# A Nanobody Against a Rhizobium DUF982 Protein

The target is a DUF982 domain-containing protein from Rhizobium: MAQWWSKPVIVETRKTGDRLVISNSERAAEYMLSEWPTLEDGQAYKAAQKALQQSHDGKLEAEKAREAFLAALAEGEVFVFDE

The starting binder is a nanobody (VHH) of 126 residues: QVQLQESGGGLVQPGGSLRLSCAASGFTFRTFADYWVRQAPEKGLEWVSTIIPGRGKIYYKDSVKGRFTVSRDNAKNTLYLQMNSLKPEDAAQYYCAKSLFLIDPDEILDSSFDYRGQGTQVTVSS

Predicted structure:
């Protein structure tokens, strides 16, 4: 079950530099699979994948999965836009 | 929905080669990581390879690195596993699978995958 985040995370796509609004764990996981600019084996990257999966399964609060995703973005040096 | 069908298994002598195919059919807008996993009799699923979609990396279990190679034919929507220098320990039912998430190789369960085929048998005679 997808749970929507109260605050979206806004990142850019690698292809065009357009902004992408990410508001739930499924969209975040898709971004991490298809748009990730660096190696997929960082500590924060792995922690985010687990948290997103747990949130998707209803076993973790959506906001905790969002926090883990932000940490992975910071680890990967992905720019996050202001709301 | 997506359906997966493995093929190409068979009986081979140690040191031999096989190429497995995983044909995908159906439709989805979702992006999945692809996996090769295997299961020997009375054992759990064992991770073999993870394939990140698009131009992403392909990861291999250490014991198969240098012997197994994954490739993809996007026009046929088919994933391949080339297995060389086969050993008796490689004998198993081989499955391709898809997941929305990048699953930890040490925590793979059948419930981890959104889709999995019925598998194809690889037998290595001693």
């Amino acid at each position: 079950m997808a749970q929507w985040w109260s605050k979206p995370v806004i990142v850019e796509t690698r292809k065009t530099g357009d902004r992408l609004v990410i508001s739930n764990s499924e969209r975040a996981a898709e971004y991490m699979l298809s748009e990730w600019p660096t190696l997929e084996d960082g500590q924060a990257y792995k922690a985010a994948q687990k948290a997103l999966q747990q949130s998707h399964d209803g076993k973790l609060e959506a906001e905790k999965a969002r926090e883990a995703f932000l940490a992975a973005l910071a680890e990967g040096e992905v720019f996050v836009f202001d709301e | 929905q997506v359906q997966l069908q493995e093929s190409g298994g068979g009986l081979v002598q140690p040191g031999g080669s096989l190429r497995l195919s995983c044909a995908a059919s159906g439709f989805t807008f979702r992006t999945f990581a692809d996996y090769w996993v295997r299961q020997a009799p009375e054992k759990g699923l064992e991770w073999v390879s993870t394939i990140i979609p698009g131009r992403g990396k392909i990861y291999y279990k250490d014991s198969v690195k240098g012997r197994f190679t994954v490739s993809r034919d996007n026009a046929k929507n088919t994933l391949y596993l080339q297995m060389n220098s086969l050993k008796p320990e490689d004998a198993a039912q081989y499955y391709c699978a898809k997941s929305l998430f990048l699953i930890d190789p040490d925590e793979i369960l059948d419930s981890s995958f959104d889709y999995r085929g019925q598998g194809t048998q690889v037998t290595v005679s001693s």

Residues are numbered sequentially along each chain, with no antibody numbering scheme. Every structure and binding outcome here comes from computation, not from experiment.

The site is largely helical. Target L33 lies against binder A33 in CDR1 and I52 and P53 in CDR2. From CDR3, F101 rests on a patch formed by target A29, L52, Q53 and H56, while L102 meets target Y45 and Q49. Binder R30 and E107 form salt bridges with target E26 and K50 respectively, and binder T31 and Y59 hydrogen-bond to target E30 and E40.

Each mutant is made from the working design, the best so far, and compared with it. All changes are in the binder.

## 1. A33Y and F101H

Binder A33, which touches target L33, becomes tyrosine, and F101, which covers target A29, L52, Q53 and H56, becomes histidine. Together the changes greatly weaken predicted binding.

No reliable pose emerges. Tyrosine may crowd the interface, or histidine may be too polar for the patch, but the effects cannot be separated. Neither change is kept.

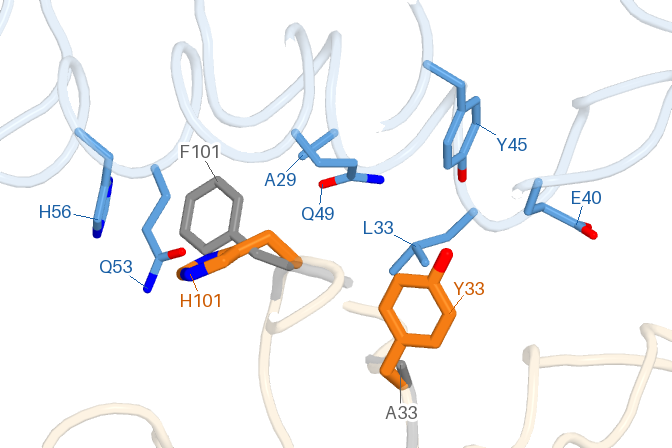
F101H and A33Y laid onto the earlier pose, with old side chains gray, new ones orange and target residues, including A29, L33 and H56, blue. Dashes in these pictures mark polar contacts in a single prediction; the text follows the consensus of the predictions, so the two can differ.

## 2. F101R

Arginine alone replaces the ring that lies on target A29, L52, Q53 and H56. According to the prediction, this mutant binds far worse than the working design.

The binder cannot be placed with confidence. A flexible, charged chain is probably a poor substitute for a flat, nonpolar ring against alanine and leucine. F101 stays.

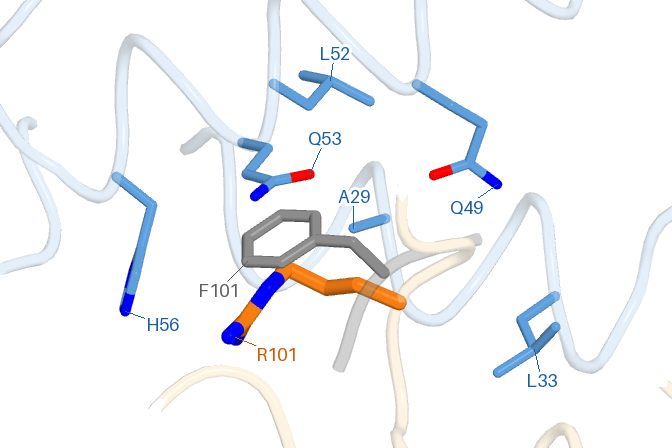
F101R with target A29, L52, Q53 and H56.

## 3. L102G

Binder L102 leans on target Y45 and Q49, and its backbone hydrogen-bonds to Q49. With L102G, the binder is predicted to hold the target much less firmly.

The pose becomes uncertain. Glycine could still offer a backbone hydrogen bond, so the likelier costs are lost side-chain packing and a looser CDR3. The change is dropped.

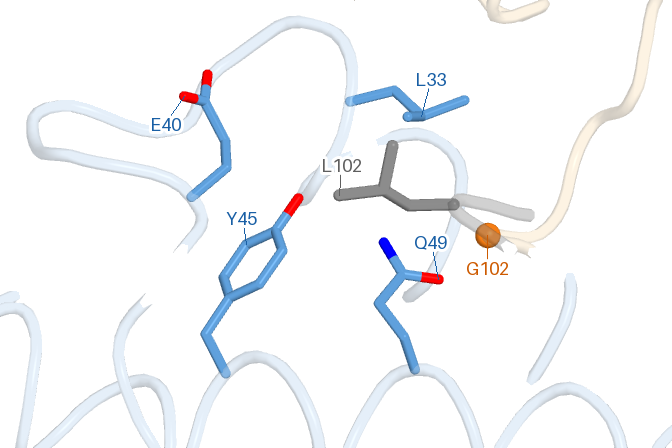
L102G laid onto the earlier pose, with target L33, E40, Y45 and Q49.

## 4. R30L

In CDR1, leucine replaces the arginine that pairs with target E26. One would expect this mutant to bind more weakly than the working design.

No dependable placement is found. Leucine cannot form the salt bridge, and it also brings a hydrophobic group to an apparently polar spot. Either could matter, and R30 is retained.

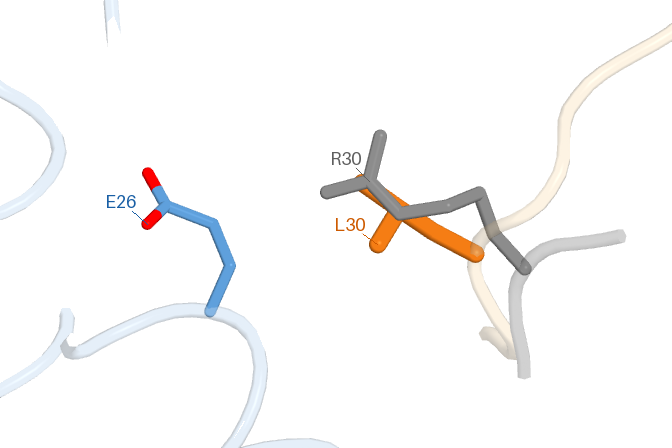
R30L with target E26.

## 5. Y59H

Binder Y59, in CDR2, hydrogen-bonds to target E40. Y59H leaves predicted binding essentially unchanged.

Histidine finds no lasting partner and the salt bridge from binder R30 to target E26 disappears, while binder I52 comes against E40. The lost polar contacts may be worth little, or the new packing may offset them. The working design keeps Y59.

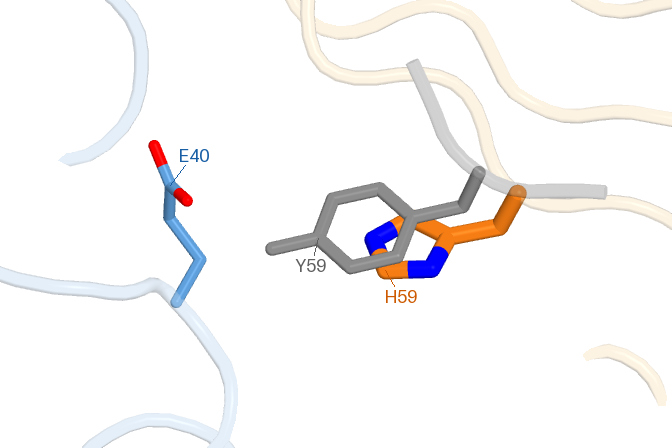
Y59H with target E40.

## 6. R30N

The arginine paired with target E26 now becomes asparagine. The prediction has this mutant binding about as well as the working design.

N30 makes no persistent contact, so the salt bridge appears dispensable. The setback with R30L therefore probably reflects leucine itself, in a position better suited to polar residues. R30N is not adopted.

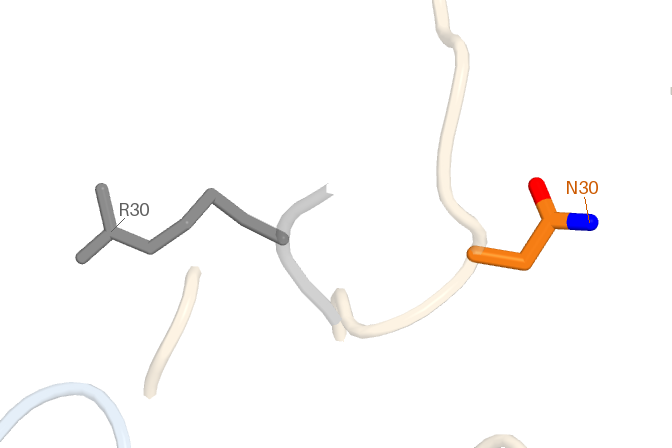
R30N, with the old binder laid onto the new pose and no target residue near enough to draw.

## 7. L100Q

Binder L100, in CDR3, only grazes target A29, L33 and H56. With L100Q, the modelled binder holds the target more firmly.

Glutamine hydrogen-bonds to H56, a residue that binder F101 also touches. The gain plausibly comes from exchanging an underused hydrophobic side chain for an amide with a definite partner. It comes despite the loss of the salt bridge between binder R30 and target E26. L100Q enters the working design.

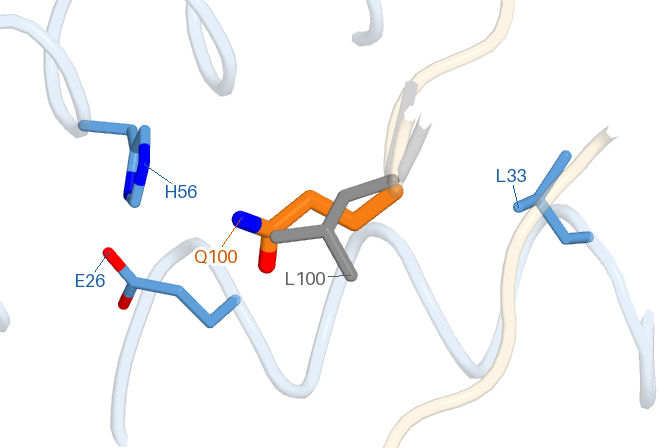
L100Q with target E26, L33 and H56.

## 8. F101I

Isoleucine takes the place of phenylalanine against target A29, L52, Q53 and H56. This mutant is expected to bind far more weakly than the working design.

It has no well-defined pose. Hydrophobicity alone seems insufficient, perhaps because a short, branched side chain cannot cover the patch as a ring does. F101 remains.

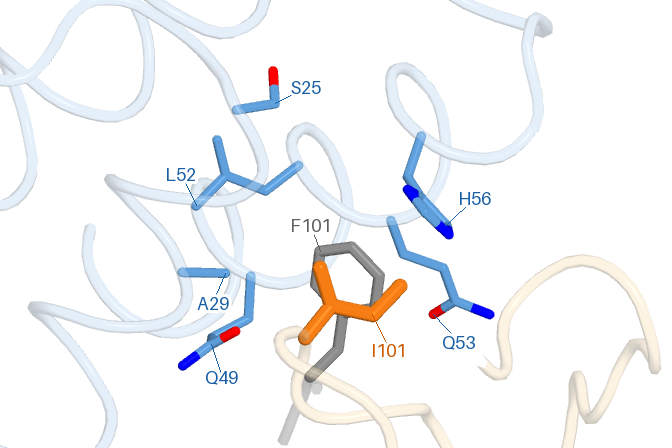
F101I with target A29, L52, Q53 and H56.

## 9. K57Y and D104E

In CDR2, K57 brushes target L39 and becomes tyrosine. In CDR3, D104 has no stable contact and becomes glutamate. The pair leaves computed binding about the same.

Y57 now rests on target L39, E104 on target K46, and binder L102 on target E40. The contacts do not explain why this added packing brings no net gain. Neither change is carried forward.

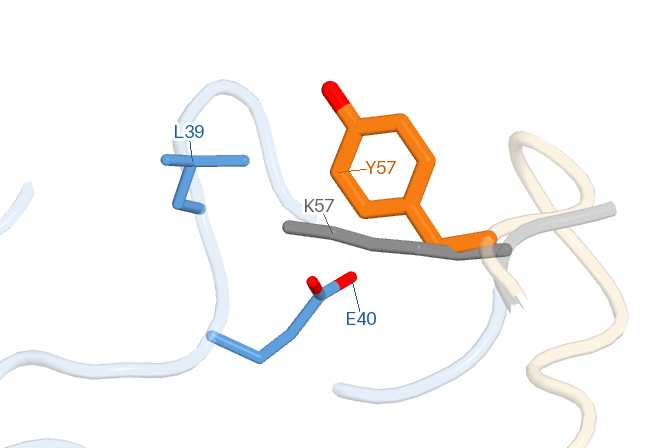
K57Y with target L39 and E40.

## 10. R55V and F101W

Binder R55, in CDR2, hydrogen-bonds to the backbone of target W36 and sits near the similarly charged target R14. It becomes valine, while F101, on target A29, L52, Q53 and H56, becomes tryptophan. According to the prediction, the mutant binds worse than the working design.

W101 covers the same patch, and V55 touches target L39. Binder R30 regains its salt bridge, and binder I52 and G54 engage target L33, but binder L102 loses its backbone hydrogen bond to target Q49. The larger ring may displace CDR3, or the arginine may be missed. Neither change is tested alone, and both are discarded.

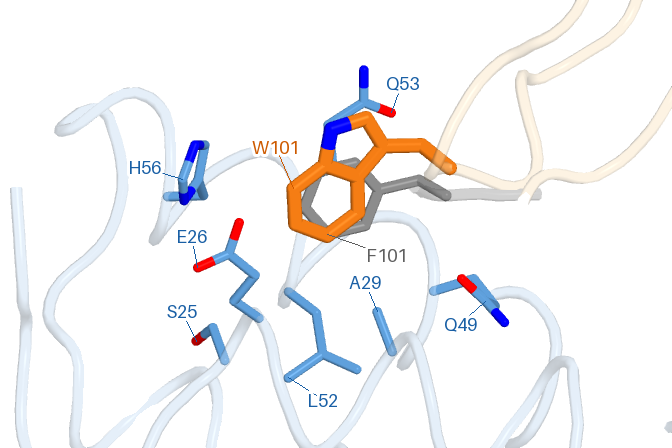
F101W with target A29, Q49, L52, Q53 and H56.

## 11. A33W

Binder A33 presents only a methyl group to target L33. With A33W, the binder is predicted to hold the target far less firmly.

No convincing pose results. The position probably lacks room for a large ring, which would also fit the mutant containing A33Y. Alanine stays.

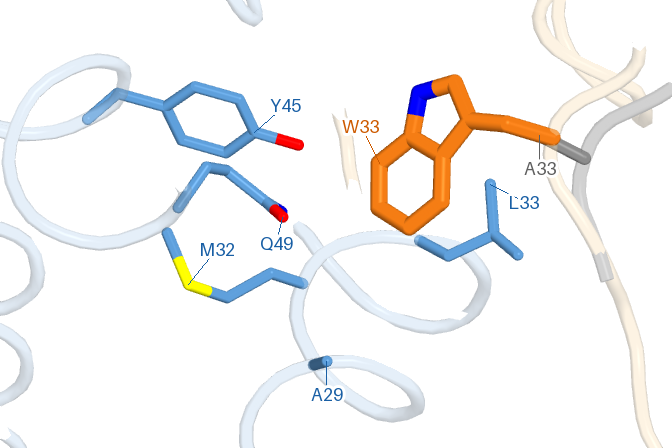
A33W with target A29, M32, L33, Y45 and Q49.

## 12. F101Y

This change adds a hydroxyl to the ring lying on target A29, L52, Q53 and H56. One would expect the mutant to bind much more weakly than the working design.

Its placement is unreliable. Size alone is an unlikely cause, since the mutant containing tryptophan still occupies the patch. More plausibly, the site cannot accommodate a polar group at the tip of the ring. F101 is kept.

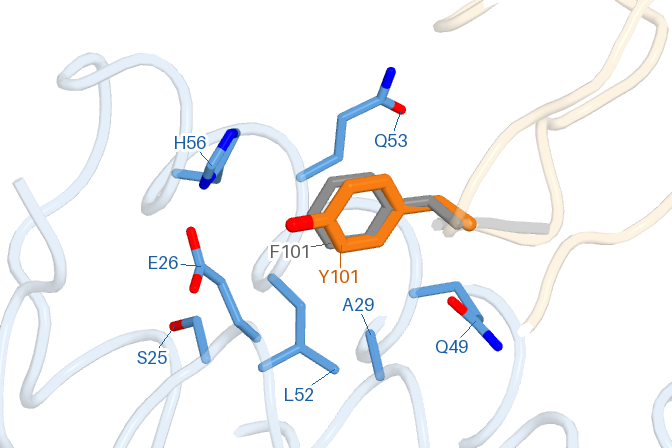
F101Y with target A29, L52, Q53 and H56.

## 13. L102E

Glutamate replaces the leucine that lies against target Y45 and Q49 and bonds to Q49 through its backbone. L102E strengthens predicted binding.

E102 preserves those contacts and adds a hydrogen bond to Y45, although it approaches the negative charge of target D41. Backbone hydrogen bonds also appear from binder T31 to target E30 and from binder G54 to target R14, and binder I52 settles on target L33. Glutamate's methylene groups probably supply packing that glycine cannot, while its carboxylate suits the tyrosine hydroxyl. L102E joins L100Q in the working design.

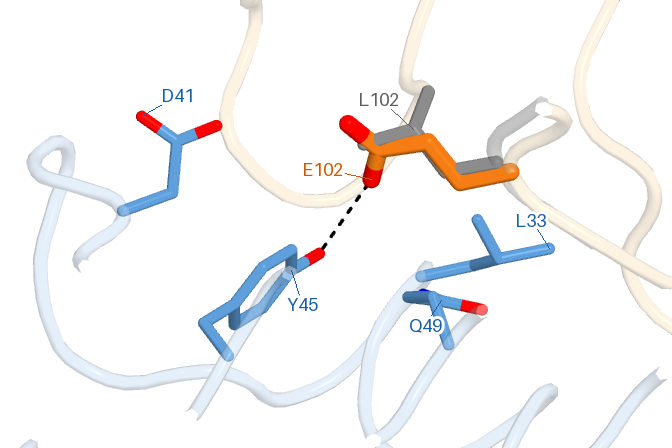
L102E with target L33, D41, Y45 and Q49.

## 14. P53H and G54L

In the working design, CDR2 residue P53 only skims target L33, while the backbone of G54 hydrogen-bonds to target R14 and L33. They become histidine and leucine respectively. The prediction has this mutant binding better than the working design.

H53 has no consistent contact, but L54 rests on target S34. Binder T31 and R55 close in on target L33, and R55 hydrogen-bonds to the backbone of target M32. The bonds made by G54 are lost, as are those from binder T31, R55 and Y59 to target E30, L39 and D41 respectively. Closer packing may outweigh these losses, though neither change can be credited alone. Both are carried forward.

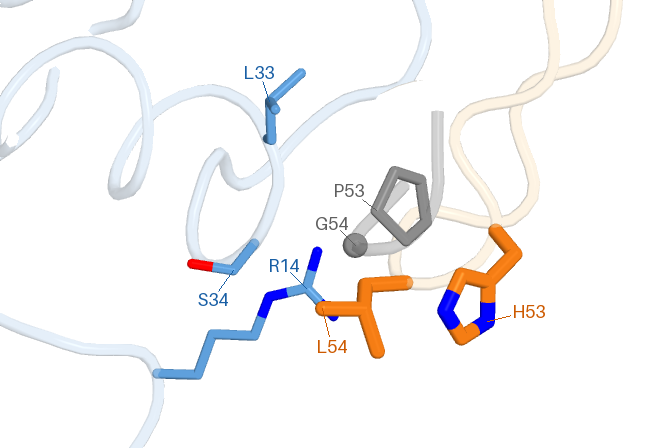
G54L and P53H with target R14, L33 and S34.

## 15. E102L

Binder E102, which touches and hydrogen-bonds to target Y45 and Q49, reverts to leucine. With E102L, the modelled binder holds the target less firmly.

Leucine keeps the packing and the backbone bond to Q49 but loses the bond to Y45, and binder R55 releases target M32. New contacts from binder K57 to target L39 and from binder Y59 to target D41 do not compensate. This supports the inference that the bond to Y45 is worth the nearby negative charge. E102 stays.

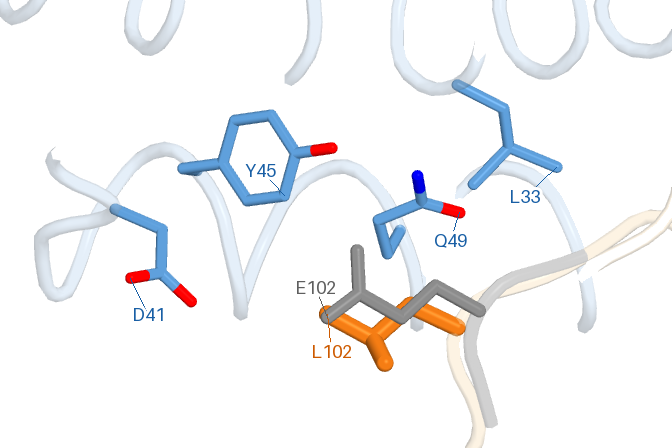
E102L with target L33, D41, Y45 and Q49.

## 16. F101L

Leucine replaces the ring on target A29, L52, Q53 and H56. This mutant is expected to bind far more weakly than the working design.

As with isoleucine, no trustworthy pose is found, which suggests that the patch needs the breadth of an aromatic face. The change is rejected.

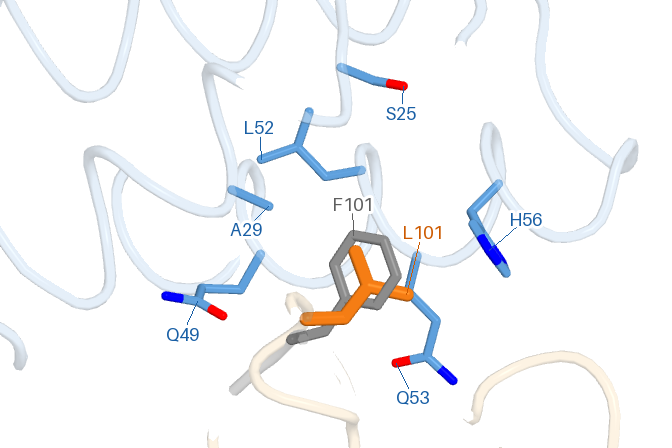
F101L with target A29, L52, Q53 and H56.

## What the target wants from a binder

The best design carries P53H, G54L, L100Q and L102E. It has a confidently modelled interface and is predicted to bind far better than the starting nanobody.

Its sequence is: QVQLQESGGGLVQPGGSLRLSCAASGFTFRTFADYWVRQAPEKGLEWVSTIIHLRGKIYYKDSVKGRFTVSRDNAKNTLYLQMNSLKPEDAAQYYCAKSQFEIDPDEILDSSFDYRGQGTQVTVSS

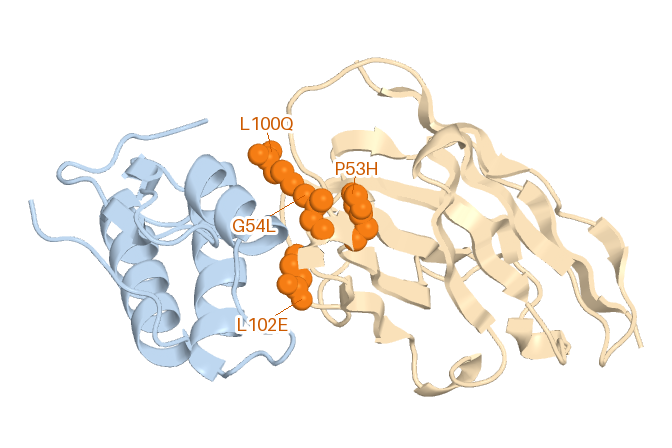
The final complex, with the target pale blue, the binder pale orange and the side chains that differ from the start as orange spheres.

The predictions favor an interface built on binder positions 100 to 102. Phenylalanine at 101 is the preferred cover for target A29, L52, Q53 and H56. On either side, long polar side chains do better than leucine: glutamine at 100 reaches target H56, and glutamate at 102 bonds to target Y45 while lying along Y45 and Q49.

They also favor close packing around target L33 and S34, supplied by binder T31, A33, I52, L54 and R55, with H53 and L54 supported only as a pair. R55 also hydrogen-bonds to target Y45 and the backbones of M32 and T38. Salt bridges join binder K57 and E107 to target D41 and K50 respectively, though their individual value is untested.

The predictions argue against aliphatic, charged or hydroxyl-bearing replacements at binder position 101, a bulky ring at 33, glycine at 102 and leucine at 30, where a polar residue suffices even without a salt bridge.